User: My target is the endoribonuclease YbeY from Caldicellulosiruptor saccharolyticus: MKIIIQNQQDKYQIDESISKIIEDSVLNTLKIFMDDENYEISVMIVDNQFIKELNKHYRSIDKETDVLSFPIFEFKNGELQEDIAIVEEEIPLGDIVISIEKAYEQAKEFGHSVEREIAYLTVHSVLHLLGFDHIEEEDRMLMRKYEEMVLEGMGLTR

The starting design is a 66-residue minibinder: MDIDQYPPIAFAFLYYMKYGKEALEELLYGTDDNSRKFRHMRAYYENHKDKLEEQAKKNEGFKDFV

Structure prediction before any mutation:
Amino acid sequence: MKIIIQNQQDKYQIDESISKIIEDSVLNTLKIFMDDENYEISVMIVDNQFIKELNKHYRSIDKETDVLSFPIFEFKNGELQEDIAIVEEEIPLGDIVISIEKAYEQAKEFGHSVEREIAYLTVHSVLHLLGFDHIEEEDRMLMRKYEEMVLEGMGLTR
Amino acid sequence: MDIDQYPPIAFAFLYYMKYGKEALEELLYGTDDNSRKFRHMRAYYENHKDKLEEQAKKNEGFKDFV
Repeated sequence: MKIIIQNQQDKYQIDESISKIIEDSVLNTLKIFMDDENYEISVMIVDNQFIKELNKHYRSIDKETDVLSFPIFEFKNGELQEDIAIVEEEIPLGDIVISIEKAYEQAKEFGHSVEREIAYLTVHSVLHLLGFDHIEEEDRMLMRKYEEMVLEGMGLTR
Repeated sequence: MDIDQYPPIAFAFLYYMKYGKEALEELLYGTDDNSRKFRHMRAYYENHKDKLEEQAKKNEGFKDFV
């Protein structure tokens, strides 16, 4: 199992507690759906300007967002939809990009810690890599259920 | 474009949009680099190349600014 965290911004300090929260959020989300330890995820912590540029080119939306997820394989509700030739030791799931500025803004707006907001955004992003979406109301409720389950398990409730 | 300043998949996507299919293929397969970044970029490309081609056609104006 490999979780690679890279900081590409200087607006806020990223200390070990924030890195630990991101790691725990990834691990606790993945273990709901996957039993093995041979997956790889990268997480990049950026600012609003960086994620806005990326969002513009990747989704053709010229605005800031809180997170972006870049999946490699097709999943649906936590289940792999493809036959992957298991010739590699590790399965690359994709990339997650989190705006630390948005995390701070949203923590203030919603009245919780930035640590809780970062955990939420990380869980949310991992679920997107695993093929969850929130287009339909049923899908939104399912995704919220897993988000709350992971956050409660980490002691990061309201 | 600096490969180390982007997540691997984001870099592969932007590189394709800026320089085209042949340039990305030369980057990915013109080397023996088997690092995590290259493994991830190759996996992404092989699973998304039809979508990348379609997206590049929609983004013709994008090439004019890069």

How does it sit on the target?

Expert: The binder's opening loop lays Tyr6 against target Phe50, and Pro7 against target Met44 and Asp95. From its first helix, Ile9 and Ala10 meet target Phe70, while Phe13 rests on target His57 and Tyr58. Its third helix gathers Arg36, Arg39 and His40 around target Glu40. This is our first baseline. All structures and binding outcomes here are computed predictions, not measurements.

User: Does the design bind worse than the baseline after Ile9Trp + Ala43Val?

Expert: Yes, it is predicted to bind far worse. Binder Ile9 nestles among target Phe70, Ile72, Gly94 and Asp95, while Ala43, in the binder's third helix, only grazes target Ile72 and Pro92. The mutant cannot be placed reliably. Tryptophan may be too bulky, but the two mutations' effects cannot be separated.

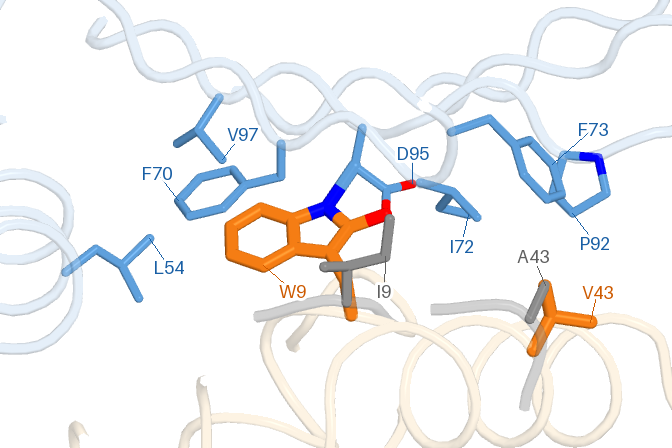
Ile9Trp + Ala43Val near target Phe70, Ile72, Pro92 and Asp95, with old side chains gray, new ones orange and target residues blue. Here and below, any dashes link polar atoms that lie close in one sampled model; the text follows the consensus of the predictions, so the two can differ.

User: What's the likely effect of Tyr44Gln?

Expert: Likely a loss in binding, by the prediction. Tyr44, in the binder's third helix, only brushes target Tyr58, Pro71 and Ile72, yet with glutamine no dependable binding arrangement emerges. Such light contacts don't explain the loss.

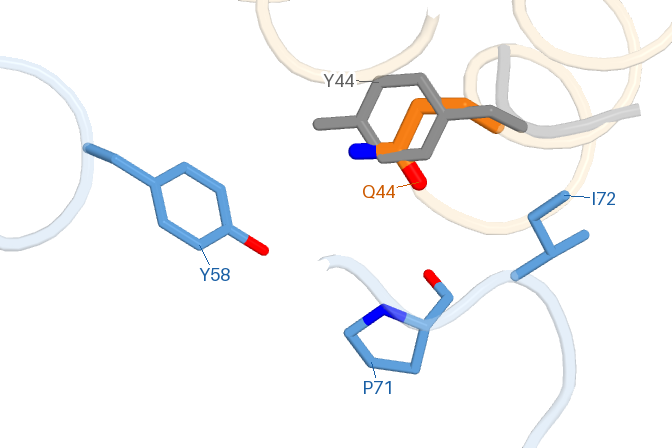
Tyr44Gln beside target Tyr58, Pro71 and Ile72.

User: What is the expected affinity change for His40Arg + Phe62Leu?

Expert: None to speak of is expected, so the baseline stays. Binder Arg40 lies against target Glu40 and Pro92 as histidine does, turning a hydrogen bond to Glu40 into a salt bridge. In the binder's closing loop, residue 62 shifts from target His57 to Ser60. These may simply be even trades.

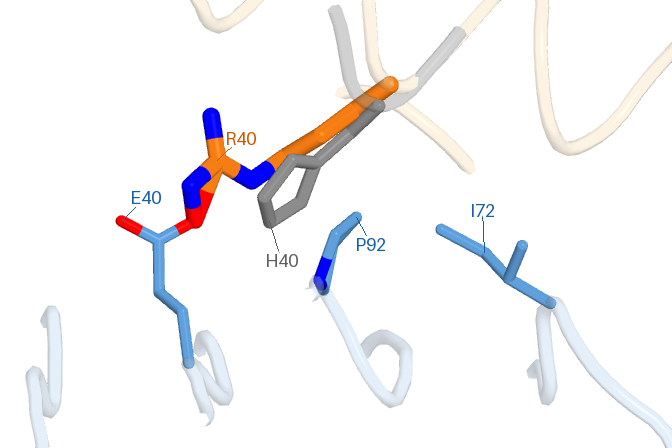
His40Arg with target Glu40, Ile72 and Pro92.

User: Is Tyr44Arg a worse binder than the baseline?

Expert: Yes, far worse in the prediction. Tyrosine's glancing contacts again give way to an uncertain placement. Since both glutamine and arginine lose, the ring may help support the binder's own structure.

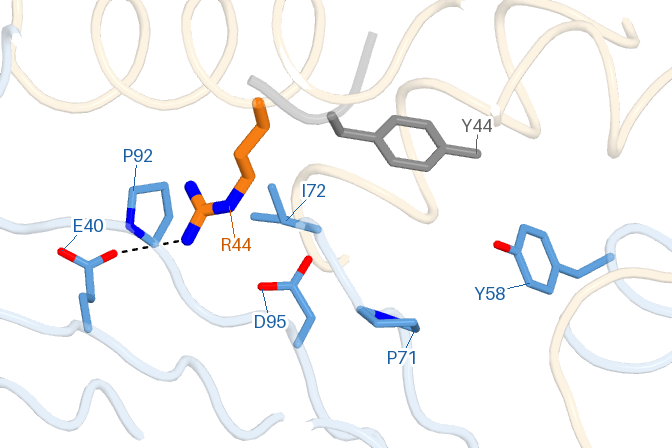
Tyr44Arg with target Tyr58, Pro71 and Ile72.

User: What is Ile9Tyr likely to do?

Expert: It is predicted to weaken binding. Isoleucine fits against target Phe70 and Ile72 and has a backbone hydrogen bond to target Asp95, whereas the tyrosine design finds no convincing fit. That suggests limited room for an aromatic ring.

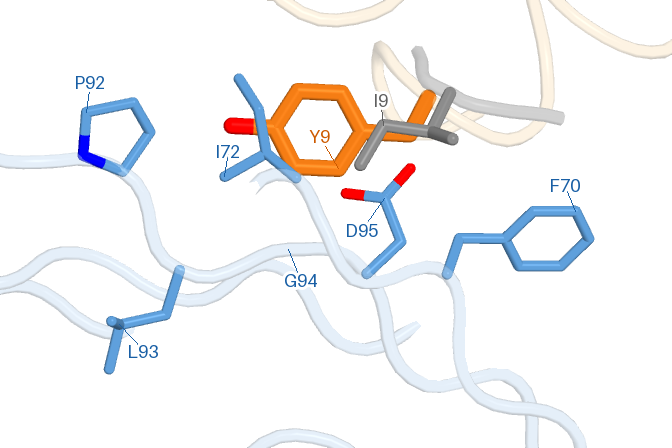
Ile9Tyr among target Phe70, Ile72, Gly94 and Asp95.

User: How is affinity expected to change with Gln5Glu?

Expert: Hardly at all, by the prediction, and the mutation is not kept. Either side chain in this binder loop just skims target Gln8, Met44 and Phe50, so the added charge probably has little to act on.

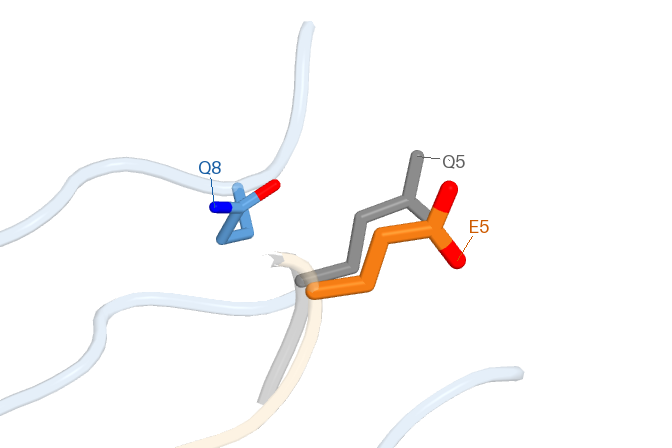
Gln5Glu next to target Gln8.

User: Does Asn47Arg leave the design binding worse?

Expert: No, it is predicted to bind far better and becomes the baseline. In the binder's third helix, Asn47 leans on target Phe73. Arginine keeps that contact, adds target Ile72 and forms a salt bridge with target Glu82. Its long chain seems suited to crossing a hydrophobic patch to reach an acid. Elsewhere, binder Ala10 gains a backbone hydrogen bond to target Asp95, while binder His40 loses its hydrogen bond to target Glu40.

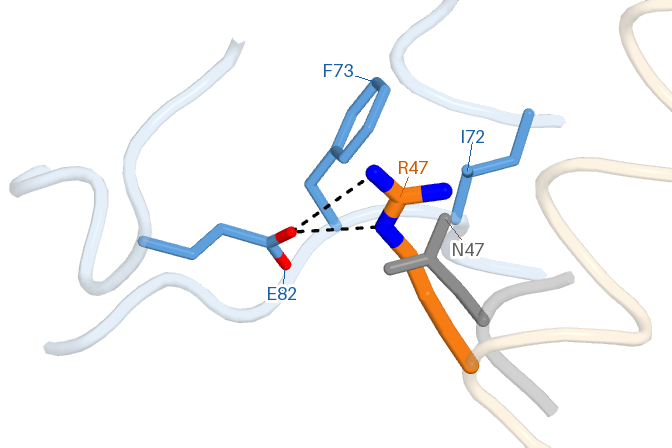
Asn47Arg with target Ile72, Phe73 and Glu82.

User: What's the likely effect of Ala10Leu?

Expert: A gain in binding is predicted, and the mutation joins Arg47 in the baseline. Like alanine, binder Leu10 touches target Phe70 and keeps the backbone hydrogen bond to target Asp95, but it also reaches target Met44 and Leu54. Filling this hydrophobic space plausibly outweighs the contacts that binder Leu14 and Met17 give up.

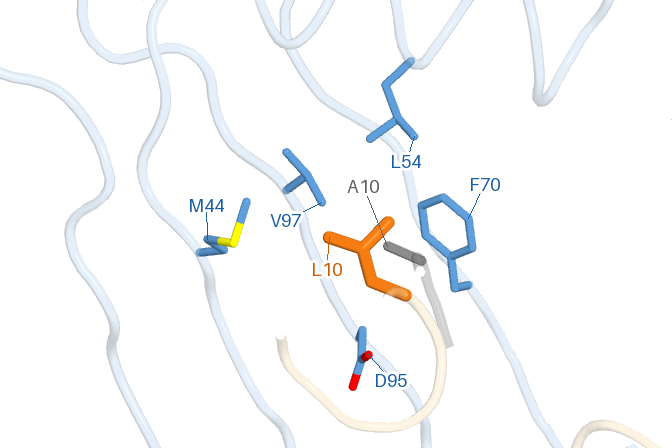
Ala10Leu among target Met44, Leu54, Phe70 and Asp95.

User: What affinity change is expected for Ile9Phe + Leu14Lys?

Expert: A decrease is expected. Binder Phe9 retains target Ile72, Gly94 and Asp95 but exchanges Phe70 for Pro92. Further along the binder's first helix, Lys14 presses on target Leu54, which leucine only grazes. The loss fits the other aromatic replacements of Ile9, though lysine may contribute.

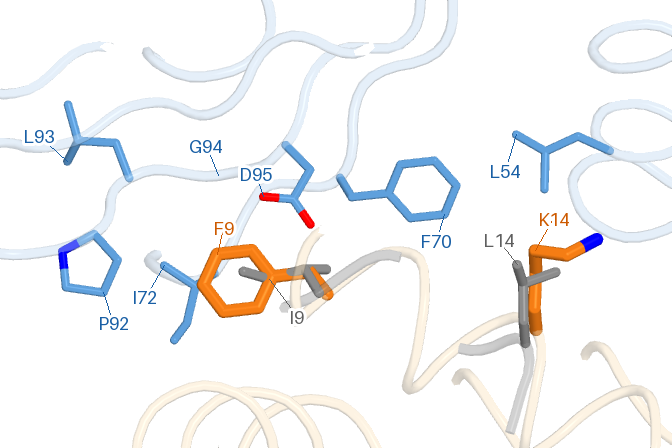
Ile9Phe + Leu14Lys with target Leu54, Phe70, Ile72 and Pro92.

User: Is binding worse after Pro7Leu + Phe62Tyr?

Expert: Yes, modelled binding is much worse. Binder Leu7 keeps proline's contacts with target Gln6, Ser42, Met44 and Asp95, and adds Val43. However, binder residue 62 lets go of target His57, and binder Phe65 loses target Phe50 and Glu53. Either losing proline's rigidity or disturbing the closing loop could be responsible.

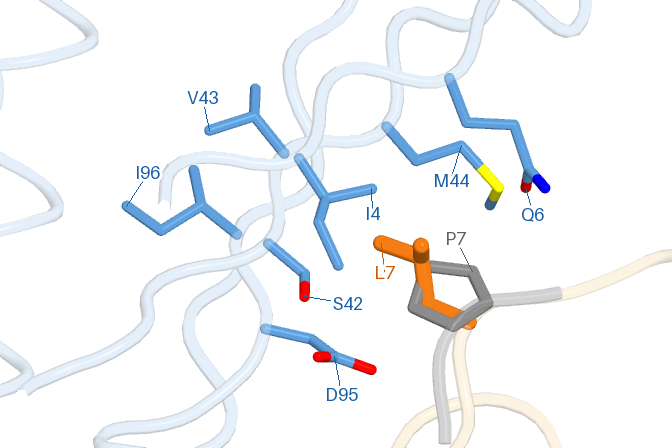
Pro7Leu against target Gln6, Ser42, Val43, Met44 and Asp95.

User: What is the likely result of His48Asn?

Expert: Likely no real change in predicted binding, so histidine stays. His48, in the binder's third helix, hydrogen-bonds to the backbone of target Pro71 and Ile72, which asparagine scarcely reaches. A new hydrogen bond from binder Lys51 to target Tyr58 may compensate.

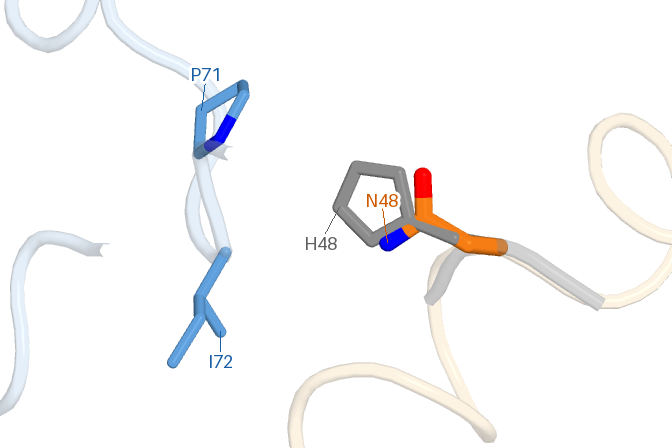
His48Asn beside target Pro71 and Ile72.

User: What is the expected affinity change for Phe13Lys + Lys58Ser?

Expert: A large predicted decrease. Binder Phe13 sits among target Leu54, His57, Tyr58 and Phe70, and lysine keeps only Tyr58 and Phe70. In the binder's third helix, Lys58Ser removes a faint touch on target Ser60. Putting a charge in a largely aromatic patch is the likelier cause, though neither mutation is tested alone.

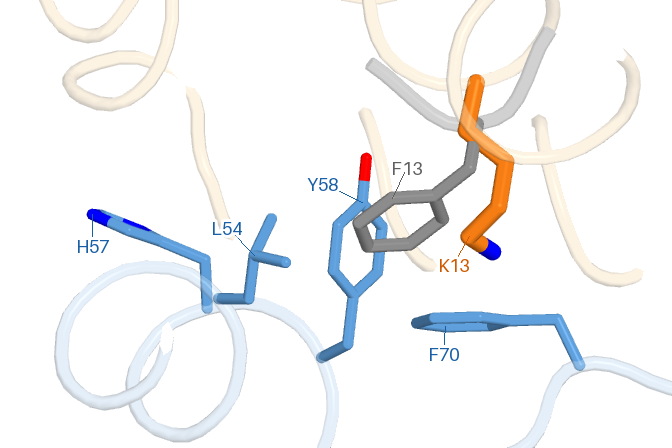
Phe13Lys among target Leu54, His57, Tyr58 and Phe70.

User: Is the design worse than the baseline with Arg47Asn?

Expert: Yes, it is predicted to bind worse. Restoring asparagine removes the salt bridge to target Glu82 and leaves only marginal contact with target Ile72 and Phe73. This supports the idea that arginine's reach and charge matter.

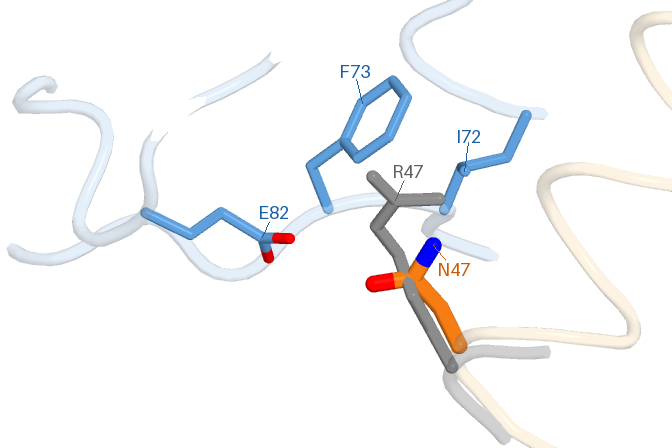
Arg47Asn with target Ile72, Phe73 and Glu82.

User: What's the likely effect of Tyr6Phe + Glu60His?

Expert: A predicted gain in binding, and both mutations enter the baseline. Binder Phe6 covers target Met44 and Phe50 as tyrosine does, so the hydroxyl appears dispensable. In the closing loop, binder His60 lightly touches target His57, whereas glutamate has no lasting contact. Binder Gln55 also trades a hydrogen bond to the target's Tyr58 backbone for bonds to its His57 backbone and Ser60. Neither mutation can take the credit alone.

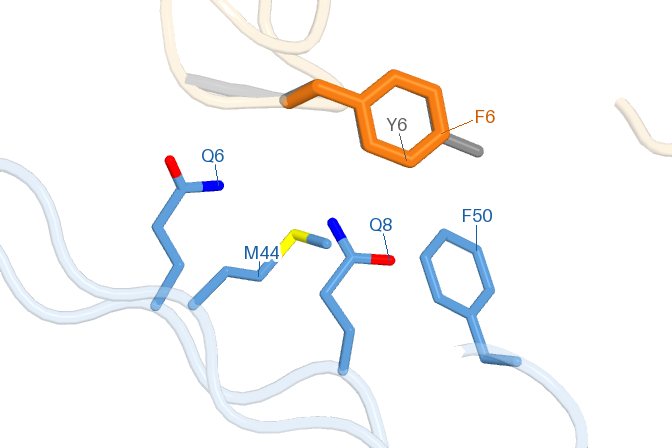
Tyr6Phe near target Gln6, Gln8, Met44 and Phe50.

User: What should happen to affinity with Arg36Lys + Phe65Tyr?

Expert: It is expected to fall. Binder Lys36 keeps the salt bridge to target Glu40 and adds one to target Glu90, still near the like charge of target Lys2. In the closing loop, binder Phe65 lies across target Phe50, Glu53, Leu54 and His57, but tyrosine holds none of them. Its hydroxyl may fit poorly there, although the paired mutation leaves that uncertain.

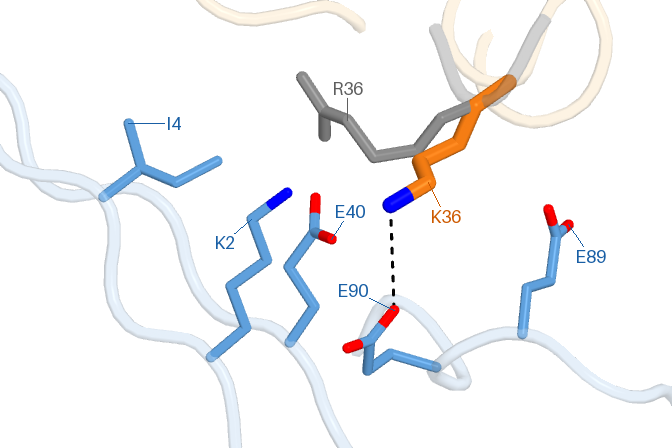
Arg36Lys near target Lys2, Glu40 and Glu90.

User: Does Phe6His make a worse binder than the baseline?

Expert: Yes, a far worse one by prediction. Binder Phe6 rests on target Met44 and Phe50, while histidine makes no stable target contact. Binder Pro7 also loses target Gln6, and binder Phe65 loses target Leu54. The smaller, more polar ring probably covers this greasy surface less well than phenylalanine or tyrosine.

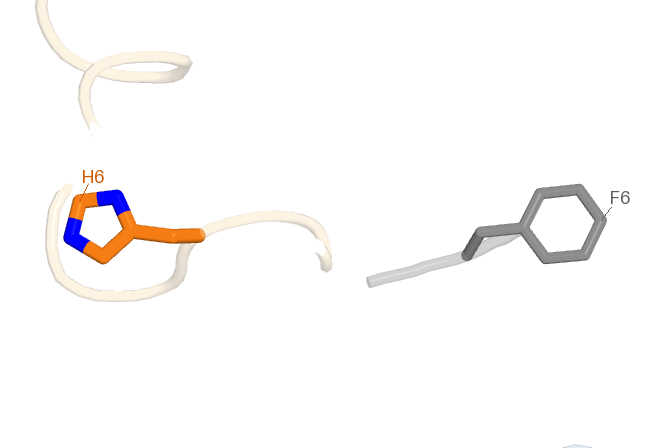
Phe6His, with the old binder laid onto the new pose and no target residue close enough to draw.

User: Which design is best overall?

Expert: The one carrying Tyr6Phe + Ala10Leu + Asn47Arg + Glu60His: MDIDQFPPILFAFLYYMKYGKEALEELLYGTDDNSRKFRHMRAYYERHKDKLEEQAKKNHGFKDFV

It is predicted to bind far better than the start, with a confidently modelled interface.

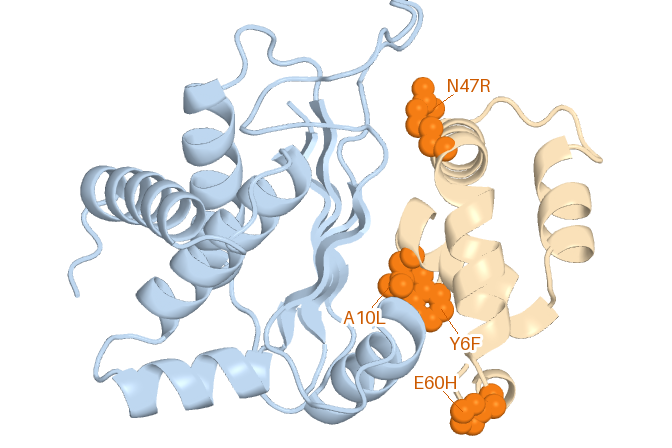
The whole final complex, with the target pale blue, the binder pale orange and side chains that differ from the start as orange spheres.

User: What does this target want from a binder?

Expert: The predictions favor hydrophobic coverage of target Met44, Phe50, Leu54 and Phe70. On the binder, that means a benzene-type ring at position 6, compact isoleucine at 9 and leucine at 10, with backbone hydrogen bonds from the latter two to target Asp95. They also favor keeping binder Pro7, Phe13 and Phe65, though that evidence comes from paired mutations. Beside this core, they favor a long, positive side chain at binder position 47, spanning target Ile72 and Phe73 to reach Glu82.

Binder positions 5, 40 and 48 appear to tolerate the polar swaps tried. The predictions argue against aromatic rings at 9, histidine at 6 and probably a charge at 13. They also disfavor trading binder Tyr44 for a flexible polar residue, however little it touches the target.